Designing a small binder for a Streptomyces lectin domain

The chemical problem at this site is one of mixed character. Tryptophans, a tyrosine and aliphatic side chains lie among serines, asparagines and exposed loop backbone, so a binder has to cover greasy surface while satisfying the polar groups beside it. The target is a ricin B lectin domain-containing protein from Streptomyces, possibly just one domain of it.

Target sequence: MKLRSAIKAAGTIAAICTVGIATASPAAAITYETNHAVKQSVSPSWESPGWWNQSTVGSYNNAMVAFQSDGDKWWLLDGLIDGKSVAVKWWNYSGGQLIRQGVCISSNGAPSWAVCNKDYIESSEIYAQACLYDGDTGLYSKCNTAGFRFRADGTNT

Starting binder, 85 residues: MRGFVVVKRTEDGYTLEVYENDNGKNRKLYKAEKEIELLEETDDYISYRARVLGSRLVADARFSKFILDYPPGFSVIPQSTVREE

This is the structural model for those sequences.
């Protein structure tokens, strides 16, 4: 269990504060989080609170993504036999500042439901877009650029 | 208001569950059966219109034909929102 190692660089900055020299701290780079969804043997239980969803452009709900706020889970439905994966691109904001960003990709074949588990700050905001993803080219297509926005606790923004 | 309809495959056909999302809380409004009207059928997908029994709520749903062959417990989210007629 290694939950603290990524923060040590910030601690170094704190050790400099006694010298009084105004050195600019490096801006923390926002890591791009790439996750591959794990195939599930069940579909979502929509009776749980806090679901937000979107289909890719032109897929008629056969390629879609849904966020379950209870447990911070991205569920991805791949229901098309077209050789492409389903992905959700997401951006995470706290106090108006982008703090995290990434993608969850399902490469589990159609038809399937698959999950990425995340751990967002409950009060933070998420903006997301459903896309198709071509694993051979690394390209996204049919992204629903209208997107959808919600708070990680499942409430409206 | 936001809402959605879930069509679930059953042994006898399909069931329709209508949900409302109110500020993050889902509430199942209705469960309807056999009020599903075929709207369009292509080689790849089937589109349905579902009317909740005894309600003014109407939703349209579309799902892939090969998902229909999945075992019980597999569900799809229709491309629709719950609306009043």
């Amino acid at each position: 269990m290694k939950l603290r190692s990524a923060i040590k660089a910030a601690g170094t900055i704190a050790a400099i504060c006694t010298v009084g020299i105004a050195t600019a701290s490096p801006a923390a780079a926002i890591t791009y989080e790439t996750n591959h969804a794990v195939k599930q043997s069940v579909s979502p239980s929509w009776e749980s609170p806090g679901w937000w969803n979107q289909s890719t452009v032109g897929s008629y709900n056969n390629a879609m993504v849904a966020f379950q706020s209870d447990g911070d889970k991205w569920w991805l439905l791949d229901g098309l036999i077209d050789g492409k994966s389903v992905a959700v691109k997401w951006w995470n904001y706290s106090g108006g500042q982008l703090i995290r960003q990434g993608v969850c990709i399902s490469s589990n074949g159609a038809p399937s439901w698959a999950v990425c588990n995340k751990d967002y700050i409950e009060s933070s905001e998420i903006y997301a877009q459903a896309c198709l993803y071509d694993g051979d080219t690394g390209l996204y297509s049919k992204c629903n650029t209208a997107g959808f926005r919600f708070r990680a606790d499942g409430t409206n923004t | 208001m936001r809402g959605f309809v879930v069509v679930k495959r059953t042994e006898d056909g399909y069931t329709l569950e209508v949900y409302e999302n109110d500020n993050g809380k889902n509430r199942k409004l209705y469960k309807a059966e056999k009020e599903i009207e075929l709207l369009e059928e292509t080689d790849d997908y089937i589109s349905y219109r579902a009317r909740v029994l005894g309600s003014r709520l109407v939703a349209d749903a579309r799902f892939s034909k090969f998902i229909l062959d999945y075992p019980p417990g597999f569900s799809v989210i229709p491309q629709s929102t719950v609306r009043e007629e």

All the structures here are computed, and every effect on binding comes from calculation, with no experiment behind it.

At the start, the binder's strand 6 runs across the site, with F74 against target L77 and W113, and I77 against target W46, N53 and M64. Nearby, binder V6 and Y19 also meet W46, while Y45 and Q79 rest on target Y60. Each step makes its substitutions in the running best and is compared with it.

1. I67->T + I77->L in the binder is expected to raise affinity for the target, and both are carried forward. In helix 1, I67 has no lasting contact, whereas threonine hydrogen-bonds to target N62. Leucine at 77 keeps the isoleucine's packing on W46, N53 and M64 and its backbone hydrogen bond to N61. The pose also shifts, and binder R2 and Y70 gain hydrogen bonds to the backbone of target W51 and G79, respectively. The added polar contacts may help, but we cannot divide the credit between the substitutions.

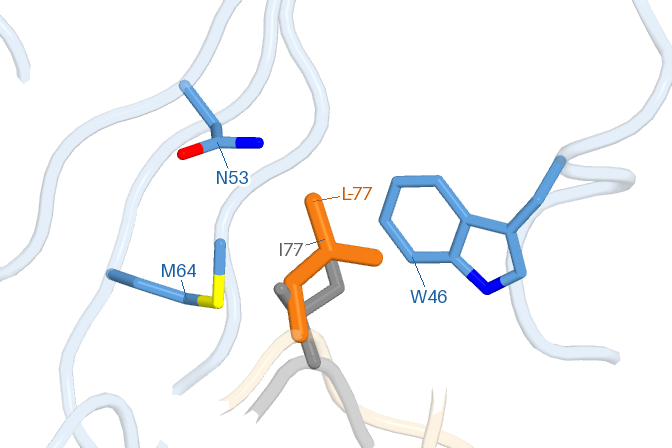
I77->L beside target W46, N53 and M64, with the old side chain gray, the new one orange and target residues blue. Here and below, any dashes link polar atoms that lie close in one sampled model; a bond that most other predictions lack is treated as absent in the text.

2. Engineered into the running best, S64->G is predicted to loosen binding greatly, so serine stays. This strand 5 residue packs on target N62 and hydrogen-bonds to it through both side chain and backbone. With glycine, the model finds no reliable placement for the binder. Removing the hydroxyl and making the strand more flexible could both contribute.

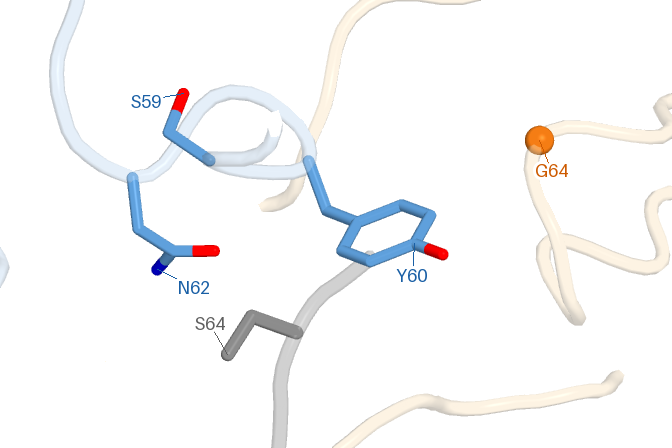
S64->G, laid onto the earlier pose, with target S59, Y60 and N62.

3. In this binder, V76->S sharply reduces predicted binding and is dropped. The valine, in strand 6, packs against target L77, and the serine variant has no convincing docked arrangement. A small hydroxyl side chain is probably a poor partner for leucine, and serine also favors a strand less than valine does.

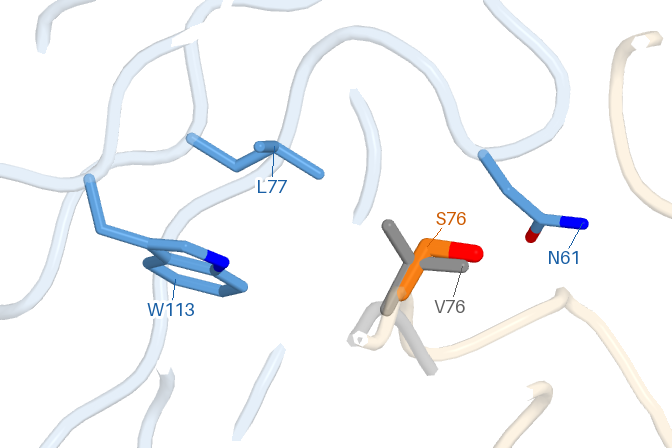
V76->S with target N61, L77 and W113.

4. Set against the running best, F66->Y + Q79->E is predicted to underperform it by far, and the pair is set aside. F66 in helix 1 lies on target L80 and I81, while Q79 in strand 7 only grazes Y60 and N61. The variant cannot be placed with confidence. A hydroxyl near aliphatic side chains could be costly, as could a new charge, and this step alone cannot distinguish them.

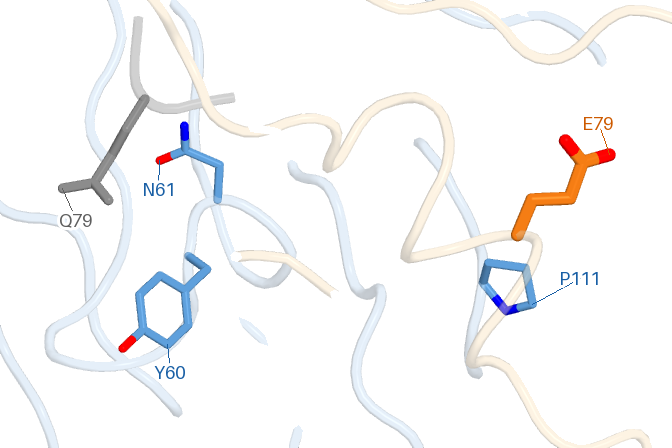
Q79->E, laid onto the earlier pose, with target Y60, N61 and P111.

5. L77->E in the binder is expected to lower affinity for the target severely, so we keep leucine. It sits against target W46, N53 and M64, and with glutamate the binding geometry becomes uncertain. The likely difficulty is burying a carboxylate beside tryptophan and methionine, where it would lose water with no positive charge to compensate.

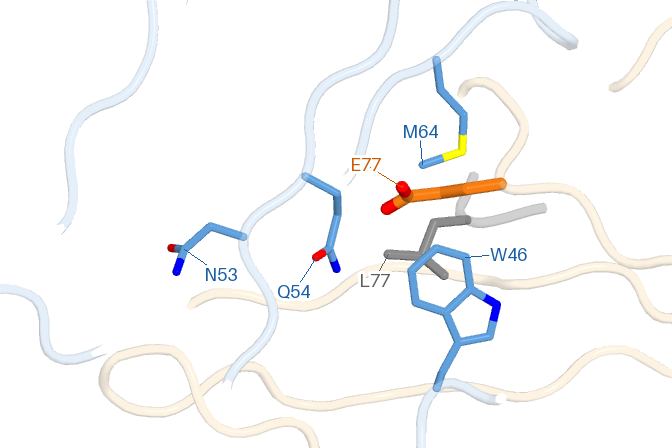
L77->E with target W46, N53, Q54 and M64.

6. Built into the running best, G73->N + F74->Y loosens modelled binding drastically and is discarded. In strand 6, G73 just brushes target S43, and F74 packs on L77, P111, S112 and W113. No dependable pose emerges for the variant. Asparagine may disturb a backbone shape that suits glycine, or the tyrosine hydroxyl may fit badly against this largely nonpolar patch.

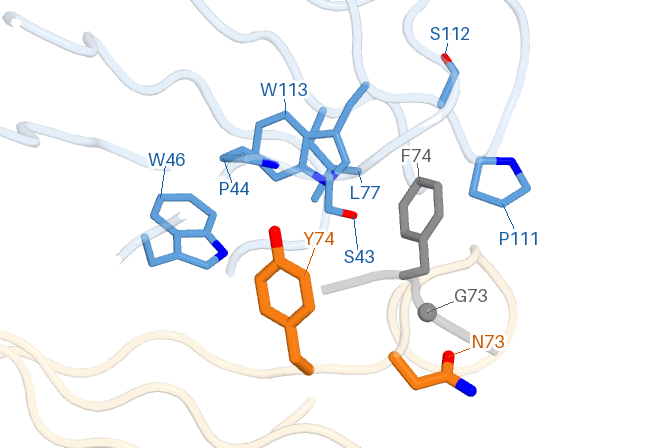
G73->N + F74->Y, laid onto the earlier pose, with target S43, P44, W46, L77, P111, S112 and W113.

7. Here Y45->M + T67->L greatly reduces predicted binding, and neither is kept. Y45 in strand 4 packs on target Y60, and T67 hydrogen-bonds to N62. The substitutions remove an aromatic partner and a hydroxyl together, and the model no longer settles on a complex. Either loss could be responsible.

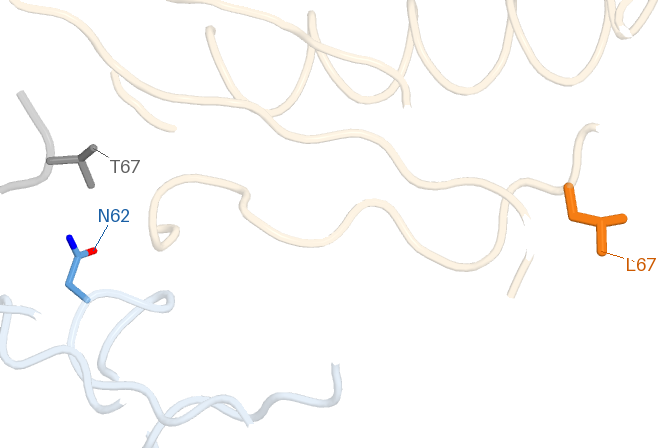
T67->L, laid onto the earlier pose, with target N62.

8. Compared with the running best, V76->Q is predicted to fall far short, and valine remains. As with serine, a polar residue replaces the one that packs on target L77, and no trustworthy pose results. Since a short and a long polar side chain fare alike, valine's nonpolar, branched shape seems to be what matters.

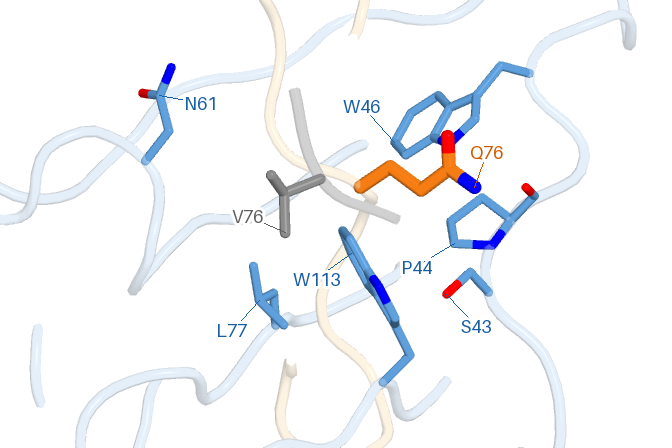
V76->Q, laid onto the earlier pose, with target S43, P44, W46, N61, L77 and W113.

9. F66->N + Q79->E in the binder is expected to raise affinity, giving a new running best. Position 66 trades target L80 and I81 for packing on N62, and E79 only skims Y60. Binder S64 gains packing on Y60, while R2 loses its contacts with W51 and W52. Step 4 makes the same glutamate substitution in the same parent, so the difference between those variants is asparagine versus tyrosine at 66. Perhaps the small amide settles more easily beside the polar loop, though what E79 contributes remains unknown.

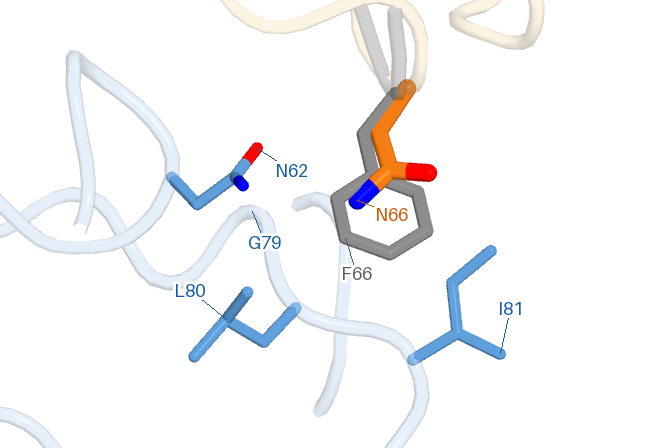
F66->N with target N62, G79, L80 and I81.

10. Introduced into the running best, K25->E + T67->V is predicted to loosen binding and is not retained. Loop residue 25 goes from no steady contact to a glancing one with target P49. T67, by now only lightly touching N61, becomes a valine with no regular partner, and binder S64 loses its packing on Y60. Both sets that replace the threonine with a nonpolar residue fare worse, which hints at a role for its hydroxyl, but each includes another substitution.

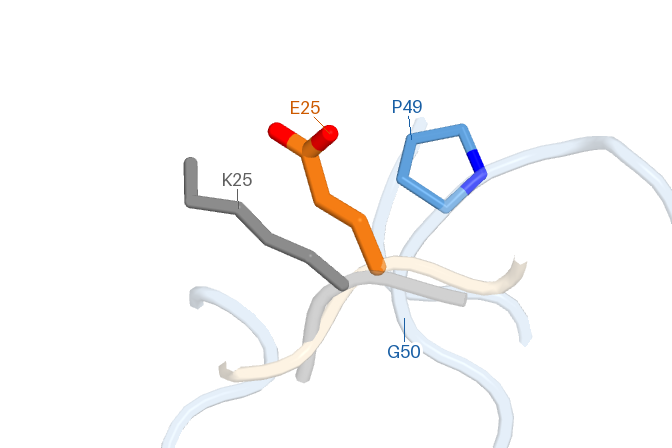
K25->E with target P49 and G50.

11. In this binder, D44->M + P78->A boosts predicted binding, and both go forward. These loop positions keep their partners: 44 packs on target Y60, and 78 is marginally in touch with N61. Elsewhere, binder R2 regains packing on W52, V76 reaches W113, and E79 hydrogen-bonds to S55. Methionine plausibly suits an aromatic ring better than aspartate does, and replacing proline may let the neighboring strands adjust, but neither is tested alone.

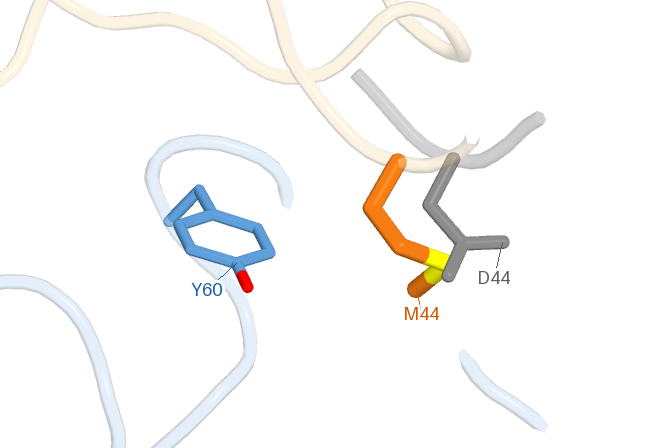
D44->M with target Y60.

12. Against the running best, S64->L is predicted to underperform, so it is left behind. Leucine keeps the backbone hydrogen bond that serine now makes to target N61 and packs on Y60 and N62, but cannot make the side-chain bond to N62. Binder N66 switches from packing on N62 to hydrogen bonding with it, while the V76 contact with W113 and the E79 bond to S55 disappear. Together with the glycine result, this suggests that the position wants a small hydrogen-bonding side chain.

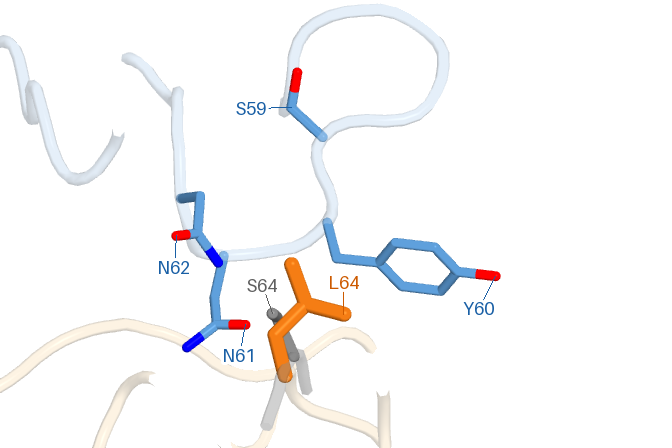
S64->L with target S59, Y60, N61 and N62.

13. G73->V in the binder is expected to lower affinity greatly, and glycine stays. Either residue makes only faint contact with target S43, so the local contacts do not explain the result. Farther off, binder F4 loses its packing on W51, and N66 and Y70 lose contacts with N62, although S64 and T67 gain some there and K28 forms a salt bridge with E47. A backbone that needs glycine would fit both this step and step 6.

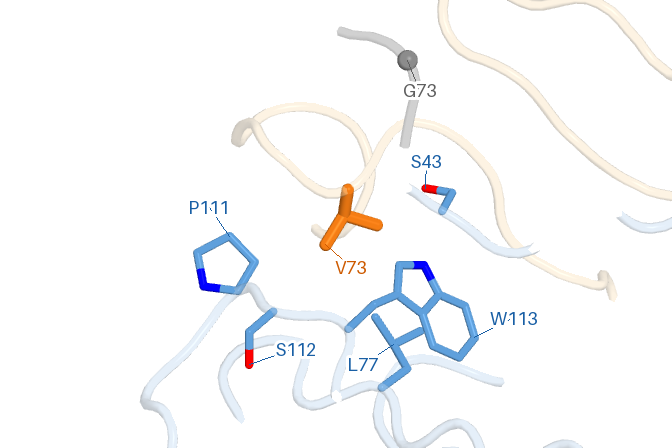
G73->V, with the old binder laid onto the new pose, beside target S43, L77, P111, S112 and W113.

14. Engineered into the running best, F74->M tightens predicted binding and is adopted. Methionine keeps the packing on target P111 and S112 but gives up the phenylalanine's contacts with L77 and W113. That loss does not account for an improvement. Possibly a flexible nonpolar chain fits with less strain than a rigid ring.

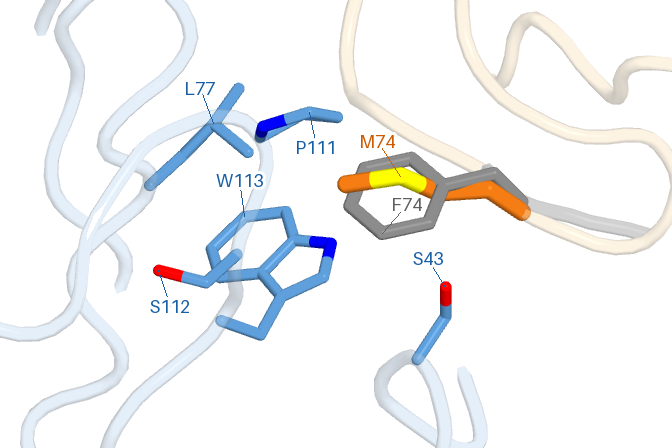
F74->M with target S43, L77, P111, S112 and W113.

15. In this binder, N23->Q + L77->F reduces predicted binding and is not kept. Loop residue N23 packs on target T155 and hydrogen-bonds to the backbone of N156, and the longer glutamine holds neither contact. Phenylalanine at 77 extends the packing to W51 and A66 but loses the backbone hydrogen bond to N61. The added nonpolar contact apparently fails to repay these losses, though we cannot say which substitution costs more.

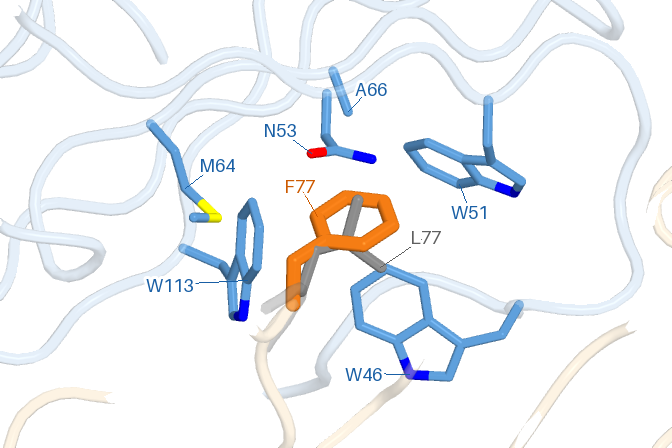
L77->F with target W46, W51, N53, M64, A66 and W113.

16. The substitution set L29->M + A78->G is predicted to trail the running best by a wide margin and is dropped. Loop position 29 has no steady target contact with either side chain, 78 still only brushes target N61, and binder S64 gains packing on N62. These contacts offer no explanation. Glycine may loosen the backbone next to binder L77, or methionine may disturb the binder's own packing.

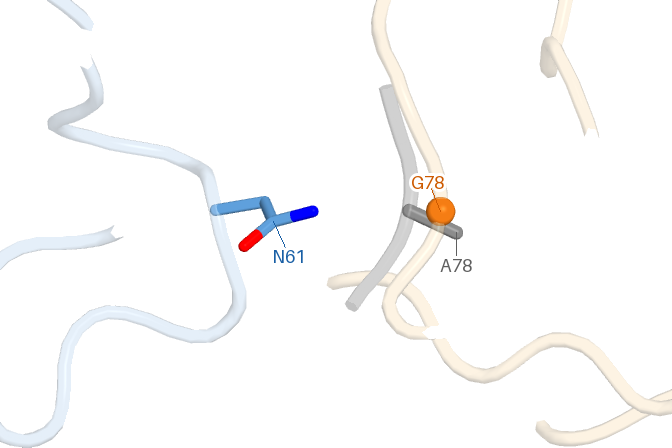
A78->G with target N61.

The best design overall comes from step 14 and carries D44->M + F66->N + I67->T + F74->M + I77->L + P78->A + Q79->E. It is predicted to bind far better than the starting design, with a confidently modelled interface.

Final sequence: MRGFVVVKRTEDGYTLEVYENDNGKNRKLYKAEKEIELLEETDMYISYRARVLGSRLVADARFSKNTLDYPPGMSVLAESTVREE

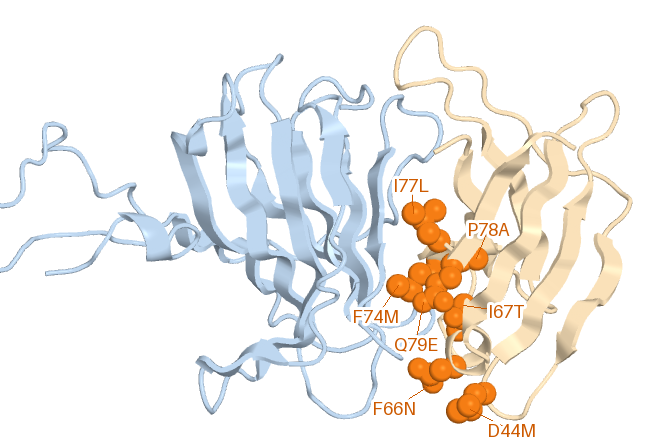
The whole final complex, with the target pale blue, the binder pale orange and side chains that differ from the start as orange spheres.

So what does this target want? The predictions favor a largely nonpolar strand 6: methionine at binder position 74 against target P111 and S112, valine at 76 against L77 and W113, and leucine at 77 against W46, N53 and M64. Backbone hydrogen bonds from binder 75 and 77 hold that strand in place, and F4, V6 and Y19 help cover target W46.

At target N61 and N62, they favor small polar side chains, most clearly binder S64, with N66 and T67 supported only in combination with other substitutions. The favored design also surrounds target Y60 with residues including M44 and Y45, bonds E79 to target S55, and keeps N23 against target T155 and N156.

The predictions argue against polar residues at binder 76, a negative charge at 77, glycine or leucine at 64, and replacing G73. Less certainly, they disfavor tyrosine at 66 or 74, phenylalanine at 77 and glycine at 78. Extra packing is no guarantee of better predicted binding here, particularly when it comes at the price of a hydrogen bond.